# Mutating a nanobody against a RelE/ParE family toxin

The surface at issue lies on a type II toxin-antitoxin system RelE/ParE family toxin from Cyanophyceae. It is formed by a short strand near the N terminus and the helices that follow, and it mixes aromatic and aliphatic side chains with polar and charged ones.

The target sequence: MKYVFHPEALTEYAEAVQYYTGQRVEIAQAFINAIEDTVYRIRESPTRYAVIDDDVRRCMARKFPYGILYTIEQDYILILAVMHCSREPGYWKSRK

The starting binder, a 112-residue nanobody: EVQLVESGGGLVQAGGSLRLSCVASGITLSNVAIAWYRQPPGNERDWVATIIADKTAYADSVKGRFTVSRDNAKNTLYLQMNSLEPEDTATYYCWDLGNRIWGQGTLVTVSS

The predicted pose of the binder on its target:
């Protein structure tokens, strides 16, 4: 199934990569791989992961404190957020 | 349909430079995370660099020598490779991380 990042979700992803690169490049690579794996799992089984609000679903990344928030549209998946677990719930609602 | 077409490879002497291009169709590169990988002869594909929005990350083996950039008007990803070493010999691929789409690749051969 096709997918796109909401512009703000892509920015969050990029900022997280920059954060981990500042620690160690190996950690940033592991983070990228974890997000890639999470997006792949969503695309493989879009309805497998729990709805958390209305039509928004969340799939947790492995090994990192991030969740991918997404919606299933008519013919694509919209990635609404690359959300650190410490962020306030619902900050992404305006992205719908 | 999503297509990624790499070009710009060739034979270059050690210490030289090349710029690779990846022209995308069916996606808008500014809306996705996209990467360069390389496959040395007889080996597995290795990550080289990723660009996400306006941020970049590089493998340690290429940091300081390679620069990834994107031209949104041309929907084209670039890899500027400087100070090339024989160990950089590989087929270079662009990769859309989420769609899991590879291009055909472009061969870079670095001679000593």
């Amino acid at each position: 199934m096709k997918y796109v990042f909401h512009p703000e979700a892509l920015t969050e992803y990029a900022e997280a990569v920059q954060y981990y690169t500042g620690q160690r490049v190996e950690i940033a690579q592991a983070f990228i791989n974890a997000i890639e794996d999470t997006v792949y799992r969503i695309r493989e089984s879009p309805t497998r992961y729990a709805v958390i609000d209305d039509d928004v679903r969340r799939c947790m990344a492995r090994k990192f404190p991030y969740g991918i928030l997404y919606t299933i549209e008519q013919d694509y998946i919209l990635i609404l957020a690359v959300m650190h677990c410490s962020r306030e719930p619902g900050y992404w609602k305006s992205r719908k | 349909e999503v297509q990624l077409v790499e070009s710009g490879g060739g034979l270059v002497q050690a210490g030289g430079s090349l710029r690779l291009s990846c022209v995308a169709s069916g996606i808008t590169l500014s809306n996705v995370a996209i990467a360069w990988y390389r496959q040395p002869p007889g080996n597995e594909r290795d990550w080289v660099a990723t660009i996400i929005a306006d941020k970049t990350a590089y493998a340690d083996s290429v940091k300081g020598r390679f620069t990834v950039s994107r031209d949104n008007a041309k929907n084209t990803l670039y890899l500027q490779m400087n100070s090339l070493e024989p160990e950089d010999t590989a087929t270079y691929y662009c990769w859309d991380l989420g769609n899991r789409i590879w291009g055909q690749g472009t061969l870079v051969t670095v001679s000593s």

Both chains are numbered sequentially, so nanobody positions follow no antibody numbering scheme. Every structure here was computed, and every change in binding is a model's judgment of the interface, with nothing measured. The starting nanobody, which the model could not place reliably on the toxin, served as the initial working design.

## 1. G98W

G98W, in CDR3, probably made a worse binder. It replaced the smallest, most flexible residue with the bulkiest, but neither version had a trustworthy placement, so no contact could explain the drop.

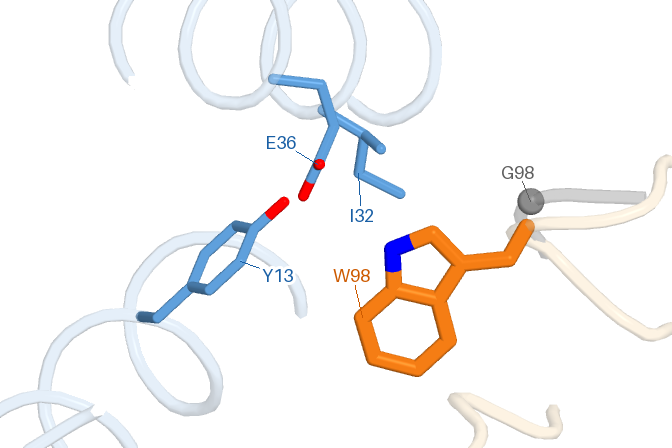
G98W beside target Tyr13, Ile32 and Glu36, with the old binder laid onto the new pose, the old residue in gray, the new one in orange and target residues in blue. In every panel, a dashed line is a polar contact in that particular model; the text follows the consensus of the predictions, so the two can differ.

## 2. G98M

I'd call G98M a predicted loss for binding. Methionine is slimmer and more adaptable than tryptophan, yet the complex remained undefined.

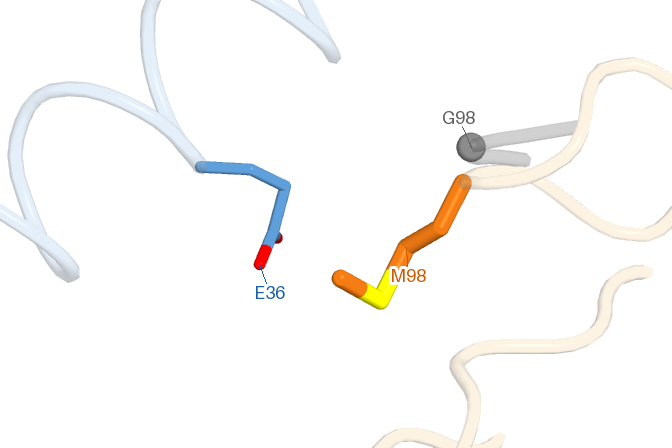
G98M near target Glu36, with the old binder laid onto the new pose.

## 3. N99R

With N99R, predicted affinity slipped. A long, positive side chain replaced a short amide in CDR3 without settling the nanobody anywhere, leaving the cause unclear.

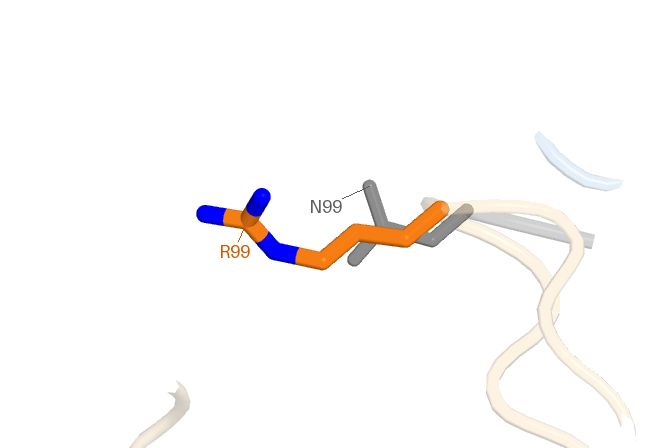
N99R, with the old binder laid onto the new pose and no target residue close enough to draw.

## 4. G98Q

The G98Q mutant was a weaker computed hit than the working design. Glutamine offered hydrogen-bonding groups, but this polar replacement left the docking as uncertain as the hydrophobic ones had.

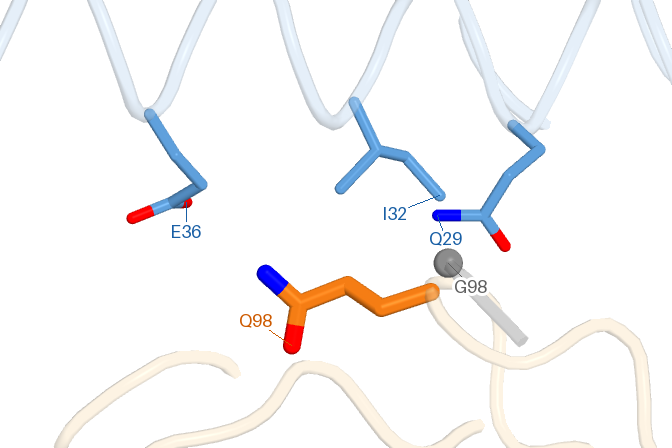
G98Q with target Gln29, Ile32 and Glu36, the old binder laid onto the new pose.

## 5. R100Y

R100Y likely weakened binding. It exchanged a positive charge in CDR3 for an aromatic ring, though without a dependable pose I could not tie that to a target residue.

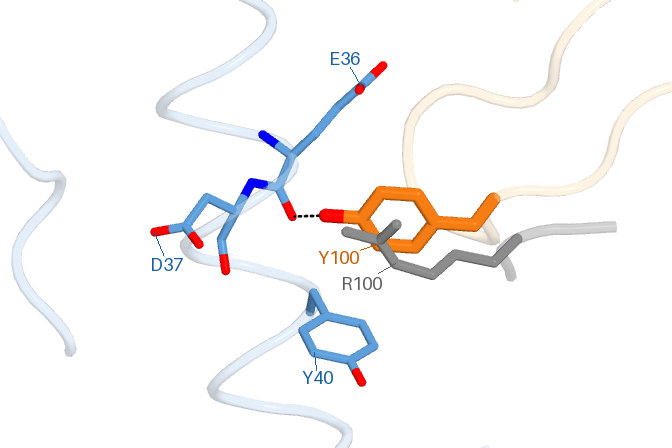
R100Y with target Glu36, Asp37 and Tyr40.

## 6. I52W

I'd count I52W, in CDR2, as a setback for modelled binding. The position stayed hydrophobic and grew much larger, and the model still found no convincing complex.

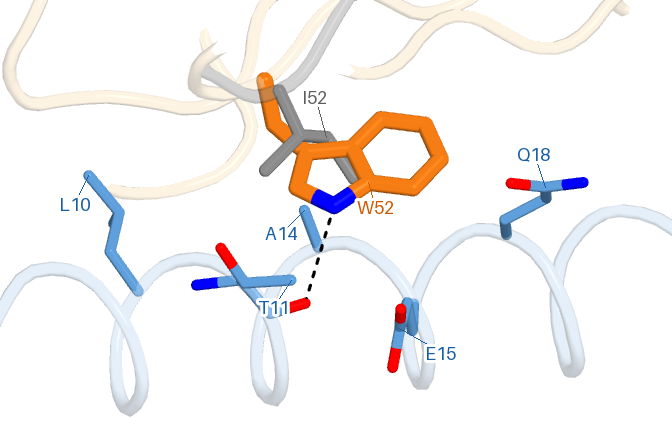
I52W near target Leu10, Ala14 and Gln18, with the old binder laid onto the new pose.

## 7. I52R

Expected affinity fell with I52R. This put a charge in place of a branched hydrocarbon, again with no reliable contacts to interpret. The starting sequence remained the working design.

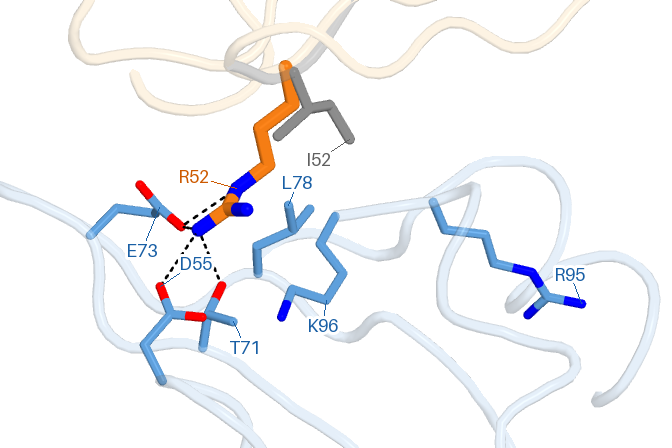
I52R near target Asp55, Glu73 and Leu78, with the old binder laid onto the new pose.

## 8. N31T

The N31T mutant was a far stronger predicted hit than the working design. The nanobody now took up a defined position, with Thr31 of CDR1 resting against target Val4 and making a main-chain to main-chain hydrogen bond with target Phe5.

Asparagine has the same backbone groups, so the side chain presumably helped indirectly. Threonine is β-branched and favors extended conformations, which would suit pairing with the toxin's strand, and its methyl group suits a valine neighbor. N31T was carried forward.

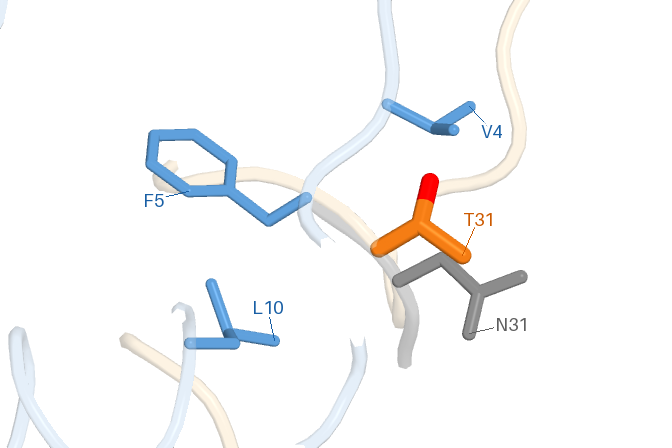
N31T with target Val4, Phe5 and Leu10.

## 9. L97Y

L97Y, in CDR3, probably made a much better binder. Leu97 had lain against target Glu36, and tyrosine kept that contact while also reaching target Ile32. I infer that the broader ring covered more of the helix's nonpolar surface, enough to outweigh the loss of a hydrogen bond from binder Asp96 to target Tyr3. The working design now carried N31T and L97Y.

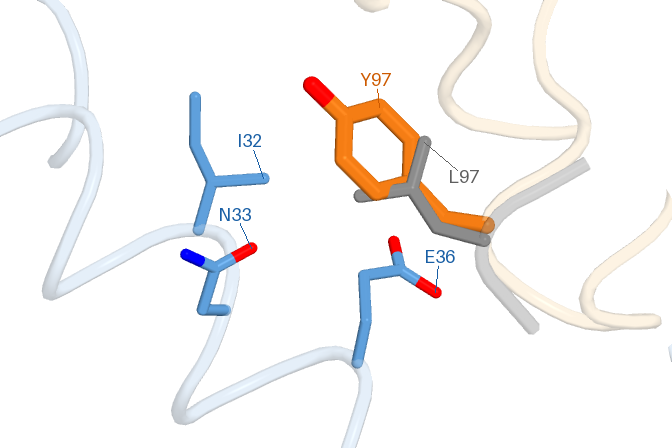
L97Y with target Ile32, Asn33 and Glu36.

## 10. G98N

I'd call G98N a heavy loss for predicted binding. In the working design, the backbone of Gly98 hydrogen-bonded to target Arg43. With asparagine there, the model could no longer place the nanobody with confidence. Glycine may permit a loop shape, or a close approach, that a side chain disturbs.

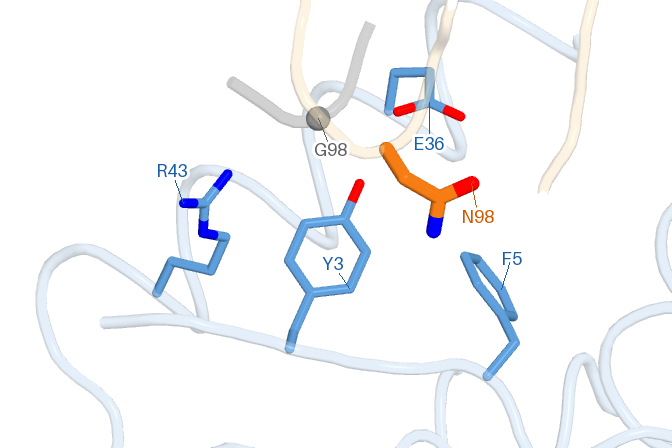
G98N with target Tyr3, Phe5, Glu36 and Arg43.

## 11. T31P

With T31P, computed affinity dropped sharply. The backbone bond to target Phe5 disappeared, and Pro31 held no consistent contact with the toxin. Proline lacks an amide hydrogen and restricts the main chain, either of which could spoil strand pairing.

The effects spread beyond the mutation. Binder Ala33 left target Tyr13, and binder Ile52 lost target Leu10 while gaining Ile32. A new hydrogen bond from binder Tyr37 to target Gln29 did not compensate.

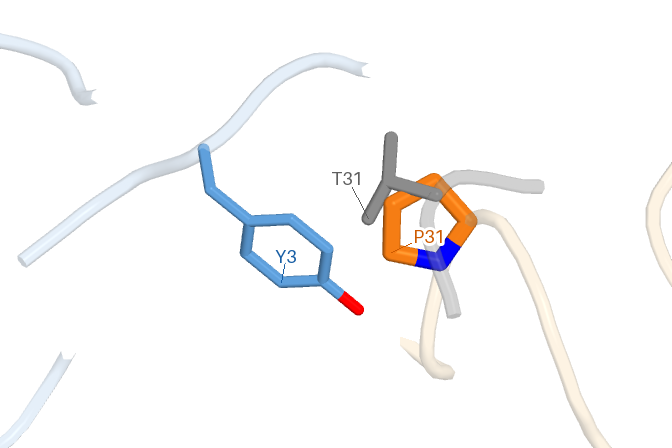
T31P near target Tyr3, with the old binder laid onto the new pose.

## 12. A57P

The A57P mutant was predicted to be a hit comparable to the working design. Ala57, in CDR2, had only grazed target Val17 and Thr21, whereas the proline ring sat against both. Binder Ile52 also picked up target Ile32.

Meanwhile, target Gln18 lost its hydrogen bond to the backbone of binder Thr56 and gained one to binder Lys55. These gains and losses seem to have cancelled, and the working design kept its alanine.

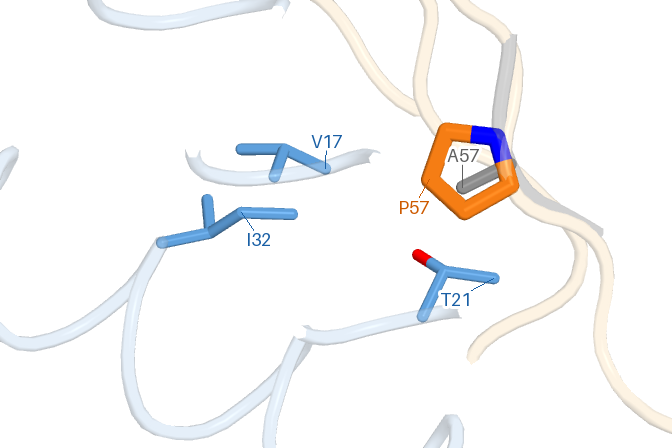
A57P with target Val17, Thr21 and Ile32.

## 13. R100Y

R100Y, now made on the design carrying Thr31 and Tyr97, probably gave a much worse binder. Arg100 had formed a salt bridge with target Asp37 while lying against target Tyr40. Tyrosine preserved the Tyr40 contact but could not supply the charge, and binder Ile52 also lost touch with target Val17. The likeliest reading is that this spot rewards charge pairing as well as packing.

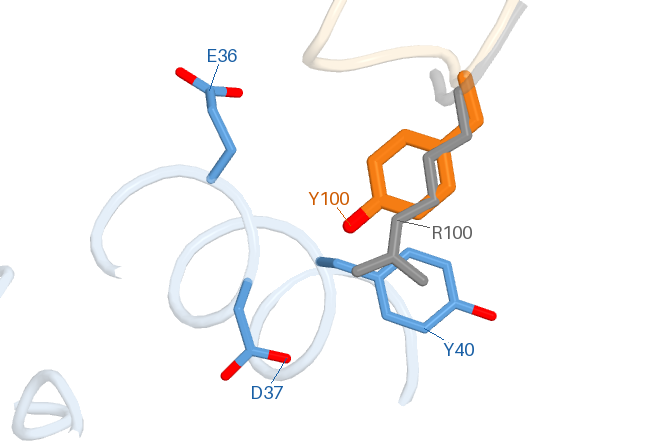
R100Y with target Glu36, Asp37 and Tyr40.

## 14. G98T

I'd rate G98T a major setback for modelled binding. The nanobody adopted a different pose, in which residue 98 had lost its backbone bond to target Arg43 and merely brushed target Gln18. Even a small, branched side chain seemed incompatible with the earlier arrangement of CDR3.

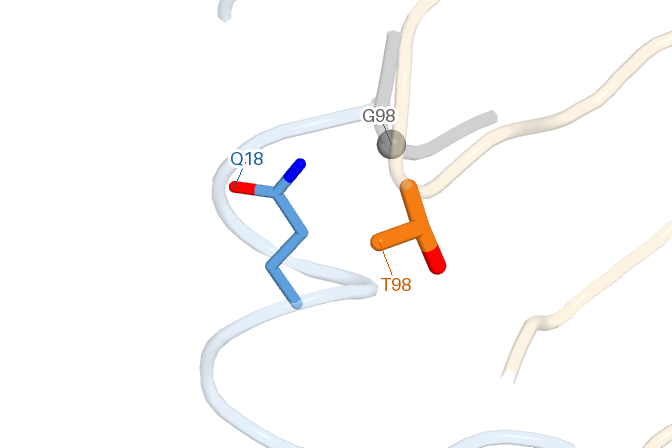
G98T near target Gln18, with the old binder laid onto the new pose.

## 15. G98R

Predicted affinity fell steeply with G98R. This was despite attractive local contacts: Arg98 hydrogen-bonded to target Tyr3, lay against Tyr3, Phe5 and Glu36, and formed a salt bridge with Glu36. Binder Tyr37 and Tyr97 also gained hydrogen bonds to target Gln29, and binder Ala57 settled against target Thr21.

However, target Arg43 lost its bonds to both the backbone of residue 98 and binder Asn99. I suspect that the loop geometry engaging Arg43 mattered more than the additions, a reminder that extra contacts need not improve an interface.

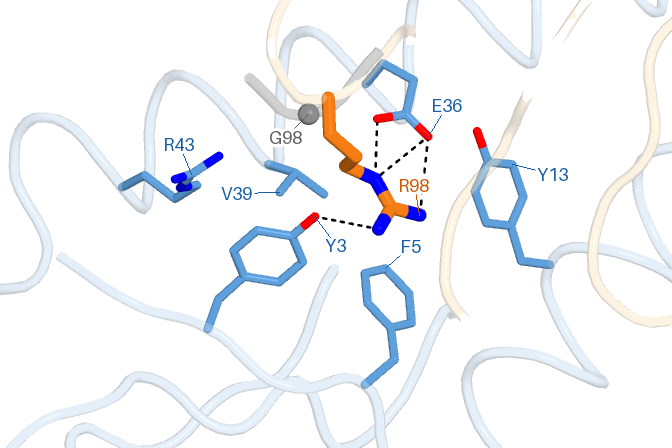
G98R with target Tyr3, Phe5, Glu36 and Arg43.

## 16. G98E

The G98E mutant was a far weaker computed hit than the working design. Glutamate might have paired with target Arg43, which the glycine backbone had engaged, but the model lost any dependable pose. Since positive, negative and neutral replacements all fared poorly, losing glycine itself is the simplest explanation.

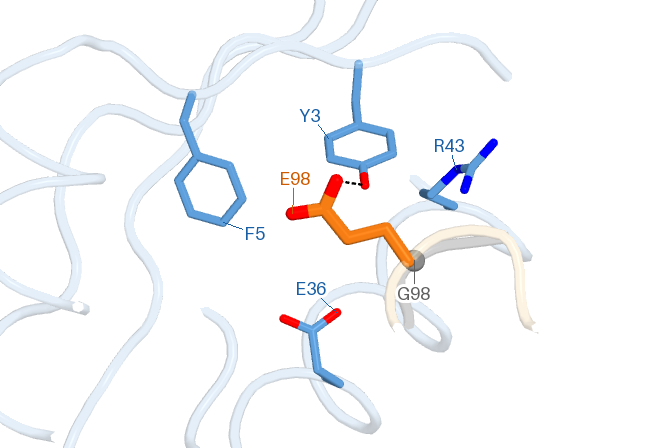
G98E with target Tyr3, Phe5, Glu36 and Arg43.

## The best design and what this target wants

The best design carried N31T and L97Y. It had a confidently modelled interface and was predicted to bind far better than the start.

Its sequence: EVQLVESGGGLVQAGGSLRLSCVASGITLSTVAIAWYRQPPGNERDWVATIIADKTAYADSVKGRFTVSRDNAKNTLYLQMNSLEPEDTATYYCWDYGNRIWGQGTLVTVSS

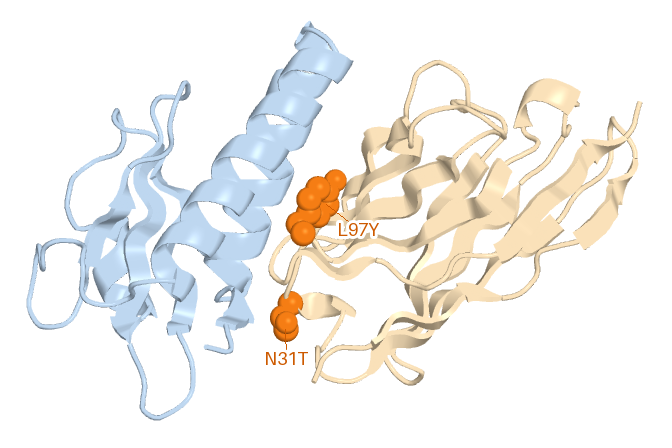
The final complex, with the target in pale blue, the binder in pale orange and the side chains that differ from the start as orange spheres.

The predictions favor a CDR1 that pairs with the toxin's N-terminal strand. Threonine at binder position 31 supported the backbone bond to target Phe5, with binder Val32 against target Tyr3 and binder Ala33 against target Tyr13.

Along the first helix, the model placed binder Ile52 against target Leu10, Tyr13, Ala14 and Val17, flanked by binder Ala53, Lys55 and Thr56. A medium-sized hydrophobic residue seems to suit position 52, though tryptophan and arginine were tried only before the pose was defined. Position 57 accepted alanine or proline.

On the next helix, binder Trp47 covered target Val25 and Gln29, and binder Thr50 met target Ile32. Binder Asp60 sat near the like-charged target Glu26, a possible liability that went untested.

In CDR3, the predictions favor tyrosine at 97 against target Ile32 and Glu36, glycine at 98 and asparagine at 99 to hydrogen-bond with target Arg43, and arginine at 100 for target Asp37 and Tyr40. They argue against proline at 31, against trading the charge at 100 for an aromatic ring, and against every side chain tried at 98.